Antibody variants against the flagellar secretion chaperone FliS

The target is FliS from Spirochaetota: MSDNKQAQSYLEMKVKTASPIQLVLMLYDKAIVCLSTAIELLNKKSLKFDAINNNVIRAQDIVSELMLSLDFDQGGQIAQNLFAIYDYCMQQMIDGNIKKDPEMLKVVLNILTDLRAAWAEVEKKNSSMKPANSNNSDGSSINFKV

The starting antibody Fv, numbered sequentially along each chain, is: VH: EVQLVESGGGLVQPKGSLKLSCAASGFTSEEALMNWVRQAPGKGLEWVARIGGYYRRNVTYYADSVKDRFTISRDDSQSMLYLQMNNLKTEDTAMYYCVRQFGMYWGQGTSVTVSS VL: DIQMTQSPASLSASVGETVTITCRASGNIGPFVAWFQQKQGKSPQLLVYNVFRLGDGVPSRFSGSGSGTQYSLKINSLQPEDFGSYYCQHRNVSSSTFGGGTKLEIK

Predicted complex (target, then binder):
């Protein structure tokens, strides 16, 4: 089996076994990569506008998925705050792509990077706090539904 | 440039089956969340089914009226969305629309008539 | 579970007038409310999403508002091309629900 096929099989297994918060982290990672790619192309003054546009639109689709997943019943003010942040990110990505302005995209990249770090801390604490025989008091469903 | 094209509609008897298809082209992302929405003649819009996008691409949801009778599925390598409709009823008679995301793009629709 | 009650079911107005269409949800809903326009014999088109955001290419004479259980679509300075049917929609991760629709006829 080639190294590509082994890597593909591992990634498919990781997605199928990921907890809700791990799925959120994967969404952030993909959006961050897309925005980083678009910003790099813009900073190099690349004329690959199709690639820039495709990466920004892909990041928009991912942030829309994050917005849809918000749990307003259980998440309360945190869900409302995240919605406002994601809505701001959407408008910055739309405007930044139209203007081809990498600084507007970088604002979004920084926000998503900070939020990812916060989610990663929640995931880390939940993993280290689960004894082998404990009842499930899962924090991984905070602000998100499946 | 961007296009959603439904096919597979037609006339079918009650308790019959039919499979609808939707071909997507010109879109920048092939992993997007997709829906089926229907409209009975002279009536309003009714959401039927959803399949998630990206890491939720195998997660499906159904309206209560079609649950256990309809199955939504996708083939991302061919940019296709499907709706398998089993045990059809006369109230399933409608124009069926393929819808990308939350209504940003709609197909032209394919007509399904369930009649004896 | 959420039902959307849209009113009025039909509306007649003249070019240049301002009209408002409303939707009432059966319970508090999140901000995922959209409005669609459907012209005779055509597929629906997105007008407004997330309560107040205009869809791509939608004229600024359209505006959405609302919170909690009450949501509205306002059309300022009606144009001849605005006649047709209008639908509100609420969505969450697992479902979508449309309002019953409003048929707008231009006098």
């Amino acid at each position: 089996m080639s190294d590509n096929k082994q890597a593909q099989s591992y990634l498919e297994m990781k997605v199928k076994t990921a907890s809700p918060i791990q799925l959120v982290l994967m969404l952030y990672d993909k959006a961050i990569v897309c925005l980083s790619t678009a910003i790099e192309l813009l900073n190099k003054k690349s004329l690959k506008f199709d690639a820039i546009n495709n990466n920004v639109i892909r990041a928009q689709d991912i942030v829309s998925e994050l917005m849809l997943s918000l749990d307003f019943d259980q998440g309360g003010q945190i869900a409302q705050n995240l919605f406002a942040i994601y809505d701001y990110c959407m408008q910055q990505m739309i405007d930044g792509n139209i203007k081809k302005d990498p600084e507007m995209l970088k604002v979004v990249l920084n926000i998503l990077t900070d939020l990812r770090a916060a989610w990663a801390e929640v995931e880390k604490k939940n993993s280290s706090m689960k004894p082998a025989n404990s009842n499930n008091s899962d924090g991984s469903s905070i602000n998100f539904k499946v | 440039e961007v296009q959603l094209v439904e096919s597979g509609g037609g006339l079918v008897q009650p308790k019959g089956s039919l499979k609808l298809s939707c071909a997507a082209s010109g879109f920048t992302s092939e992993e997007a969340l997709m829906n089926w929405v229907r409209q009975a003649p002279g009536k309003g819009l009714e959401w039927v089914a959803r399949i998630g996008g990206y890491y939720r691409r195998n997660v499906t949801y159904y309206a209560d009226s079609v649950k256990d009778r309809f199955t939504i599925s996708r083939d991302d390598s061919q940019s296709m969305l499907y709706l398998q409709m089993n045990n059809l009823k006369t109230e399933d008679t409608a124009m069926y629309y393929c819808v990308r995301q939350f209504g940003m793009y709609w197909g032209q629709g394919t007509s399904v008539t369930v009649s004896s | 579970d959420i039902q959307m009650t849209q009113s009025p079911a039909s509306l007649s107005a003249s070019v240049g007038e301002t009209v408002t269409i409303t939707c009432r949800a059966s319970g508090n809903i999140g901000p995922f409310v959209a409005w669609f326009q459907q012209k005779q014999g055509k597929s629906p088109q997105l007008l407004v999403y997330n309560v107040f955001r205009l869809g791509d290419g939608v004229p600024s004479r359209f505006s959405g508002s609302g919170s909690g259980t009450q949501y509205s679509l306002k059309i300022n300075s009606l144009q001849p091309e605005d006649f047709g049917s209008y639908y509100c929609q609420h969505r969450n991760v697992s479902s979508s629900t449309f309002g019953g629709g409003t048929k707008l006829e231009i006098k």

All structures and binding outcomes here are computer predictions, not measurements.

How is light-chain Pro31→Gly expected to bind relative to the starting design? It is likely impaired. In CDR-L1, proline rests against target Phe72 and Phe83, which glycine only grazes. Losing a nonpolar ring beside two aromatics probably outweighs the hydrogen bonds gained elsewhere. The start remains the running best.

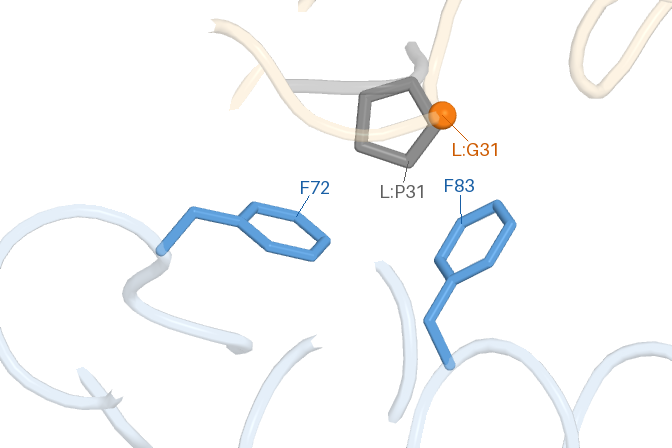
Light-chain Pro31→Gly near target Phe72 and Phe83, with the old side chain gray, the new one orange and target residues blue. Only one of the repeated predictions is pictured each time, with dashes for its possible hydrogen bonds; the description keeps to bonds found in a majority of the models.

Is light-chain Asn92→Leu predicted to bind more strongly? Yes, it appears much stronger and becomes the running best. In CDR-L3, asparagine only brushes target Leu68 and leucine makes no lasting contact, so local contacts do not explain the gain. It may be indirect: heavy-chain Leu33 now meets target Glu65 and Leu68, and the heavy-chain Gly53 backbone hydrogen-bonds to that glutamate.

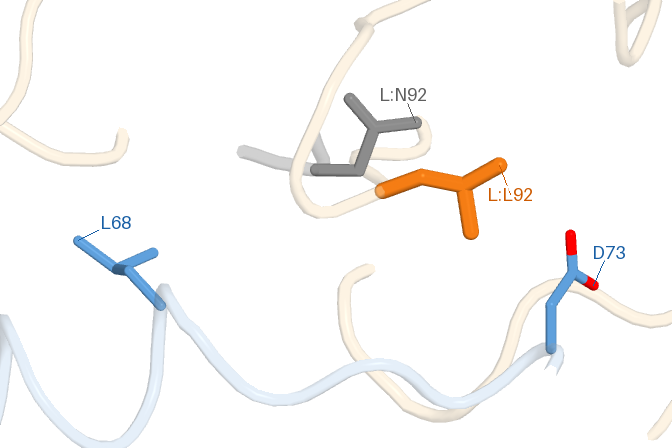
Light-chain Asn92→Leu with target Leu68 and Asp73.

What is the predicted outcome of heavy-chain Gly52→Leu? A reduction, so it is set aside. Either residue at this CDR-H2 position hardly reaches target Glu65. The antibody shifts, however, and heavy-chain Tyr54 loses its hydrogen bond to target Asp61. The added bulk may disturb how the loop sits.

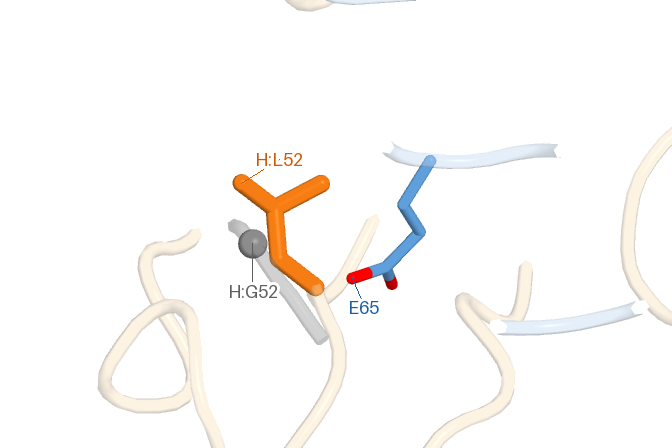
Heavy-chain Gly52→Leu near target Glu65.

Is the computed effect of light-chain Phe32→Met/Val93→Arg on affinity positive, negative or null? Positive, and both replacements join the running best. In CDR-L1, flexible methionine keeps phenylalanine's contacts with target Met67 and Phe83 while trading Phe72 for Leu68. In CDR-L3, arginine keeps valine's contact with target Ser69, exchanges Ser141 for Lys145 and adds a salt bridge to Asp71. Either replacement could be responsible.

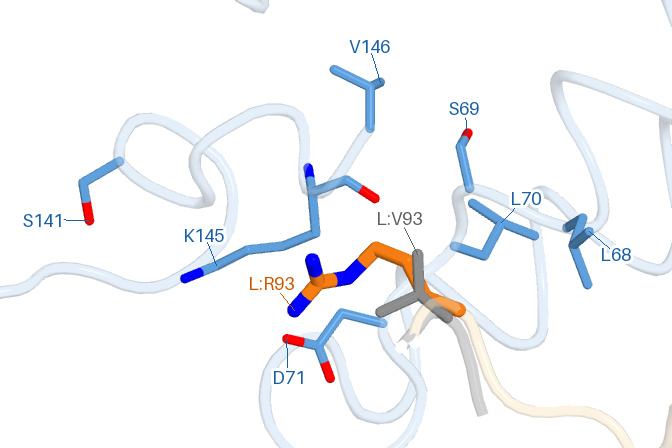
Light-chain Val93→Arg with target residues including Ser69, Asp71 and Lys145.

How should heavy-chain Leu33→Ile/Tyr55→Arg/Arg56→Ser/Arg57→Ser compare with the running best? Binding is likely severely impaired, and none is kept. In CDR-H2, Tyr55 lies across target Leu11, Val15, Met26, Leu27 and Lys30, a largely nonpolar patch that the charged arginine abandons. The short serines lose the salt bridges to target Glu65 and Glu12. In CDR-H1, isoleucine gains a backbone hydrogen bond to target Asp61 but loses Leu68. The pose moves, and no single loss can be blamed.

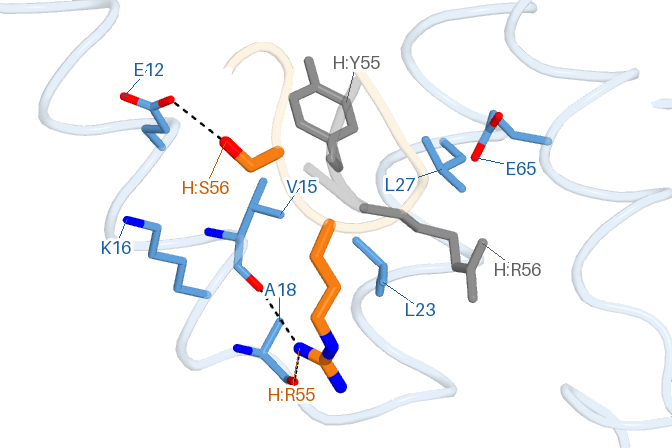
Heavy-chain Tyr55→Arg/Arg56→Ser with target residues including Val15, Leu23, Leu27 and Glu65.

Is heavy-chain Glu31→Asp/Tyr54→Val/Arg57→Gly with light-chain Pro31→Gly predicted to bind more strongly? No, it appears weaker and is dropped. In a shifted pose, the CDR-H1 aspartate forms a salt bridge to target Arg58 that glutamate lacked. But valine swaps tyrosine's hold on target Asp61 and Ile62 for Leu11, and the glycines forfeit the Glu12 salt bridge and the packing on Phe72 and Phe83. One new charge pair seems insufficient compensation.

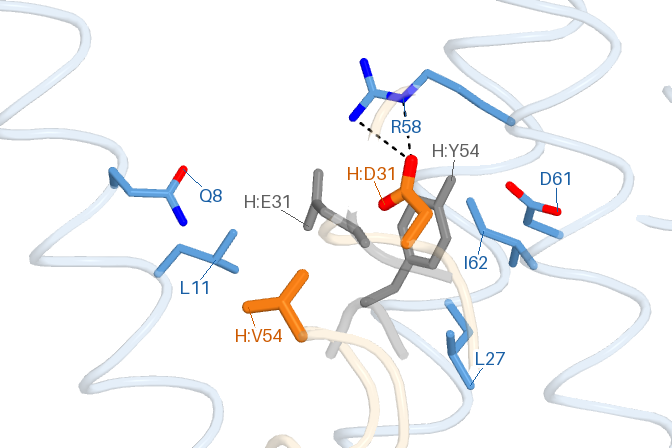
Heavy-chain Tyr54→Val/Glu31→Asp with target residues including Leu11, Arg58, Asp61 and Ile62.

What outcome is modelled for heavy-chain Gly52→Ser/Tyr55→Trp? A large reduction, so neither is kept. Serine, like glycine, scarcely touches target Glu65, and tryptophan covers the same five target residues as tyrosine. These contacts do not explain the drop, though the antibody shifts, perhaps to accommodate the larger side chains.

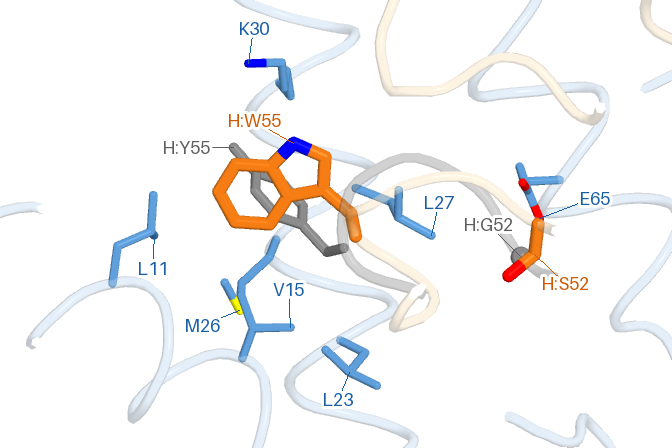
Heavy-chain Tyr55→Trp/Gly52→Ser with target residues including Val15, Met26, Leu27 and Glu65.

Does heavy-chain Leu33→Thr/Gln101→Pro have a positive, negative or null effect on predicted affinity? Null, leaving the running best unchanged. Threonine keeps leucine's contact with target Leu68, and its hydroxyl suits Glu65, with which it forms a hydrogen bond. In CDR-H3, proline gives up glutamine's hydrogen bond to target Asp61. The gain and loss may cancel.

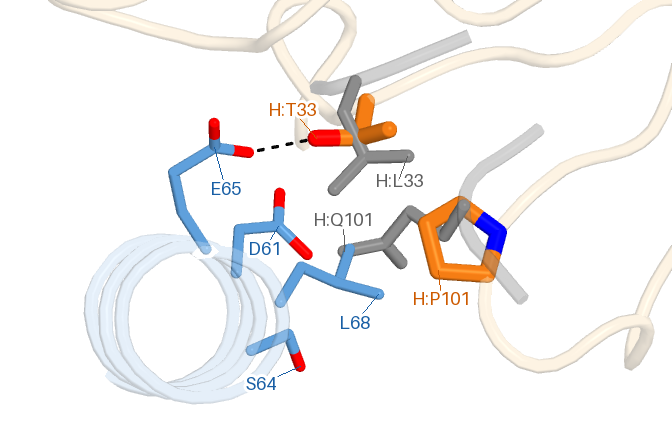
Heavy-chain Leu33→Thr/Gln101→Pro with target Asp61, Ser64, Glu65 and Leu68.

What is expected of heavy-chain Gly53→Arg/Arg57→Met relative to the running best? Binding is likely much impaired, and both are discarded. In CDR-H2, glycine's backbone hydrogen bond to target Glu65 disappears, and arginine finds no stable partner. Methionine rests on target Val15 and Lys16 but cannot replace the salt bridge to Glu12. The loop may need glycine's backbone freedom, although this pair does not isolate that.

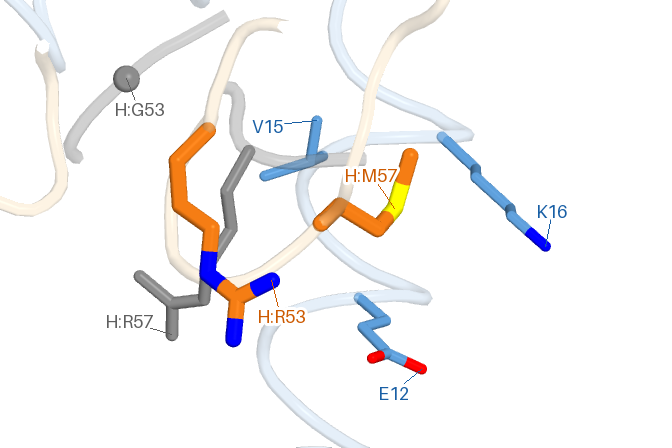
Heavy-chain Arg57→Met/Gly53→Arg with target Glu12, Val15 and Lys16, the old binder overlaid on the new pose.

Is heavy-chain Tyr54→Val alone predicted to bind more strongly? No, it appears weaker, and tyrosine stays. Valine lacks the reach and hydroxyl that let tyrosine contact target Ile62 and hydrogen-bond to Asp61, and it settles on Leu11 as the antibody shifts. New salt bridges from CDR-H1 to target Arg58 apparently do not make up for this.

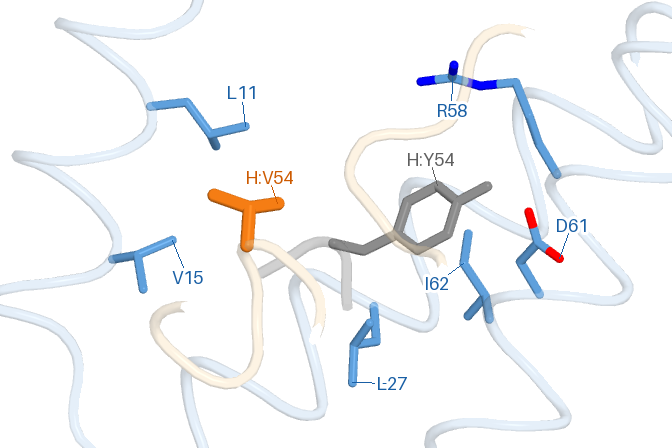
Heavy-chain Tyr54→Val with target residues including Leu11, Arg58, Asp61 and Ile62.

What is the predicted outcome of heavy-chain Leu33→Thr/Gly52→Leu/Gln101→Pro with light-chain Pro31→Gly? An improvement, and all four enter the running best. Threonine hydrogen-bonds to target Glu65 through both side chain and backbone while still touching Leu68. The new leucine, proline and glycine only skim the target. The pose changes: heavy-chain Thr28 and Ser29 gain hydrogen bonds to target Asn54 and Asp61 respectively, while heavy-chain Tyr54 loses its bond to Asp61. These replacements were predicted to be harmful or neutral earlier, so the benefit seems to belong to the combination and its new fit.

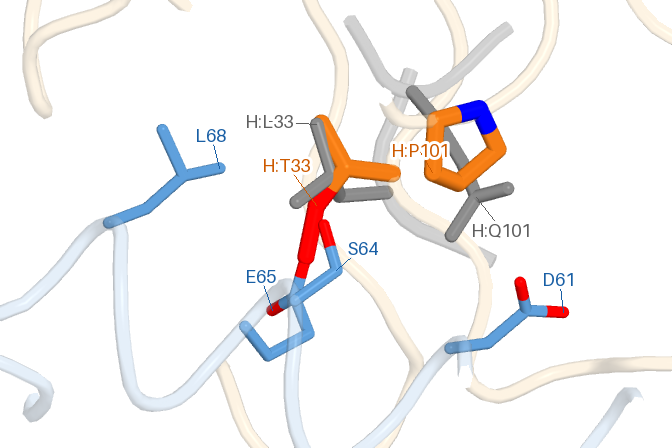
Heavy-chain Leu33→Thr/Gln101→Pro with target Asp61, Ser64, Glu65 and Leu68.

Is the modelled effect of light-chain Leu92→Met on affinity positive, negative or null? Null, and leucine stays. Both side chains merely brush target Leu68, with methionine also grazing Phe72, so swapping one nonpolar residue for another changes little at the interface.

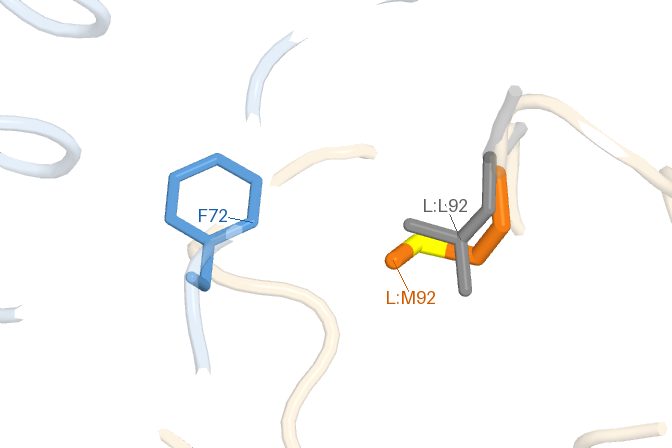
Light-chain Leu92→Met near target Phe72.

How is heavy-chain Tyr54→Ile with light-chain Leu92→Gly expected to compare with the running best? It is likely comparable and is not adopted. In the current pose, tyrosine lies on target Leu11 and Val15, and isoleucine retains Leu11. With no hydrogen bond to target Asp61 left to lose, a branched nonpolar residue may now suffice. Glycine, like leucine, is only marginally in touch with target Leu68.

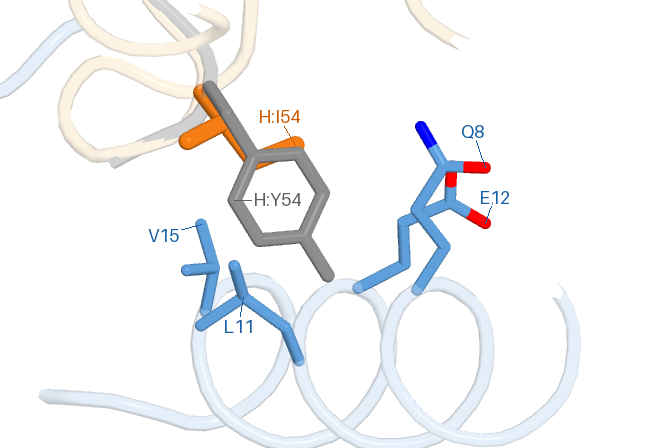
Heavy-chain Tyr54→Ile with target Gln8, Leu11, Glu12 and Val15.

Is light-chain Arg93→Leu predicted to bind more strongly? No, it appears comparable, and arginine stays. Arginine's salt bridge, now with target Asp138, gives way to leucine's packing against target Leu68, Lys145 and Val146. This mixed surface seems to accept either chemistry.

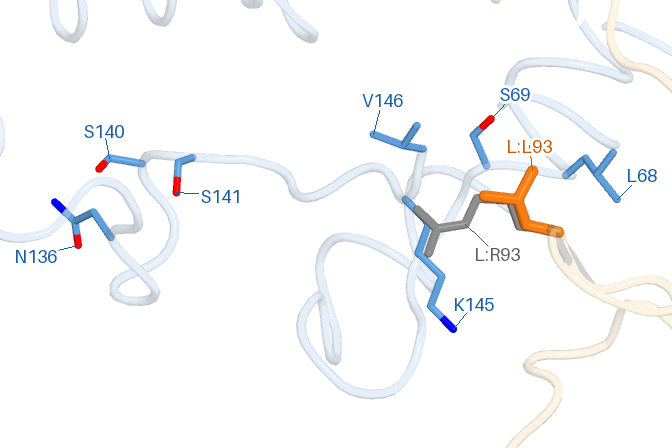
Light-chain Arg93→Leu with target residues including Leu68, Lys145 and Val146.

What is the computed outcome of light-chain Asn28→Gln? No meaningful shift, so the running best stands. This CDR-L1 asparagine only grazes target Phe72 and Asp73, and glutamine only Asp73. A slightly longer amide at the rim probably has little to gain.

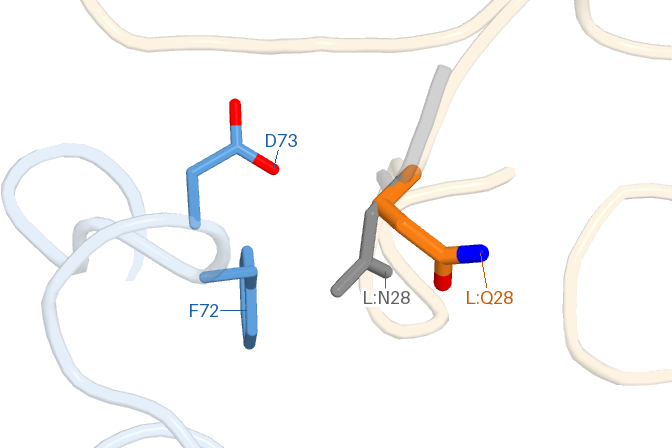
Light-chain Asn28→Gln near target Phe72 and Asp73.

The overall best carries heavy-chain Leu33→Thr/Gly52→Leu/Gln101→Pro and light-chain Pro31→Gly/Phe32→Met/Asn92→Leu/Val93→Arg. It is predicted to bind far better than the start, with a confidently modelled interface.

Its sequence is: VH: EVQLVESGGGLVQPKGSLKLSCAASGFTSEEATMNWVRQAPGKGLEWVARILGYYRRNVTYYADSVKDRFTISRDDSQSMLYLQMNNLKTEDTAMYYCVRPFGMYWGQGTSVTVSS VL: DIQMTQSPASLSASVGETVTITCRASGNIGGMVAWFQQKQGKSPQLLVYNVFRLGDGVPSRFSGSGSGTQYSLKINSLQPEDFGSYYCQHRLRSSSTFGGGTKLEIK

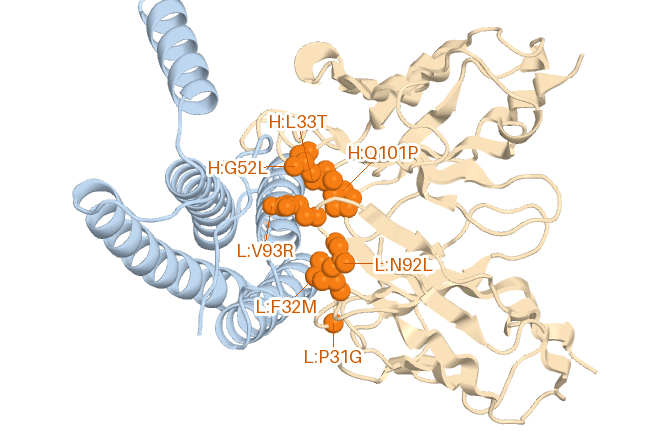
The final complex, with the target pale blue, the binder pale orange and side chains that differ from the start as orange spheres.

The predictions favor a binder that covers two nonpolar patches on FliS. Target Leu11, Val15, Met26 and Leu27 take heavy-chain Tyr55 and a tyrosine, or possibly isoleucine, at heavy-chain 54. Target Met67, Leu68, Phe72 and Phe83 take light-chain Met32, with heavy-chain Phe102 alongside.

They also favor polar partners for the target's charges: heavy-chain Ser29 and Arg100 for Asp61, heavy-chain Thr33 for Glu65, heavy-chain Glu31 for Arg58, and light-chain Asn50 and Arg53 for Asp87. Several of these were never varied, so their support comes from modelled contacts alone. Light-chain 28 and 93 seem tolerant, as does light-chain 92 once its asparagine is gone.

The main thing the predictions disfavor is reworking CDR-H2 at Gly53, Tyr55, Arg56 or Arg57: every variant touching them fares worse, though always with other replacements present. Heavy-chain Leu52 and light-chain Gly31 are favored only in combination, so each replacement is best judged in the pose its neighbors create.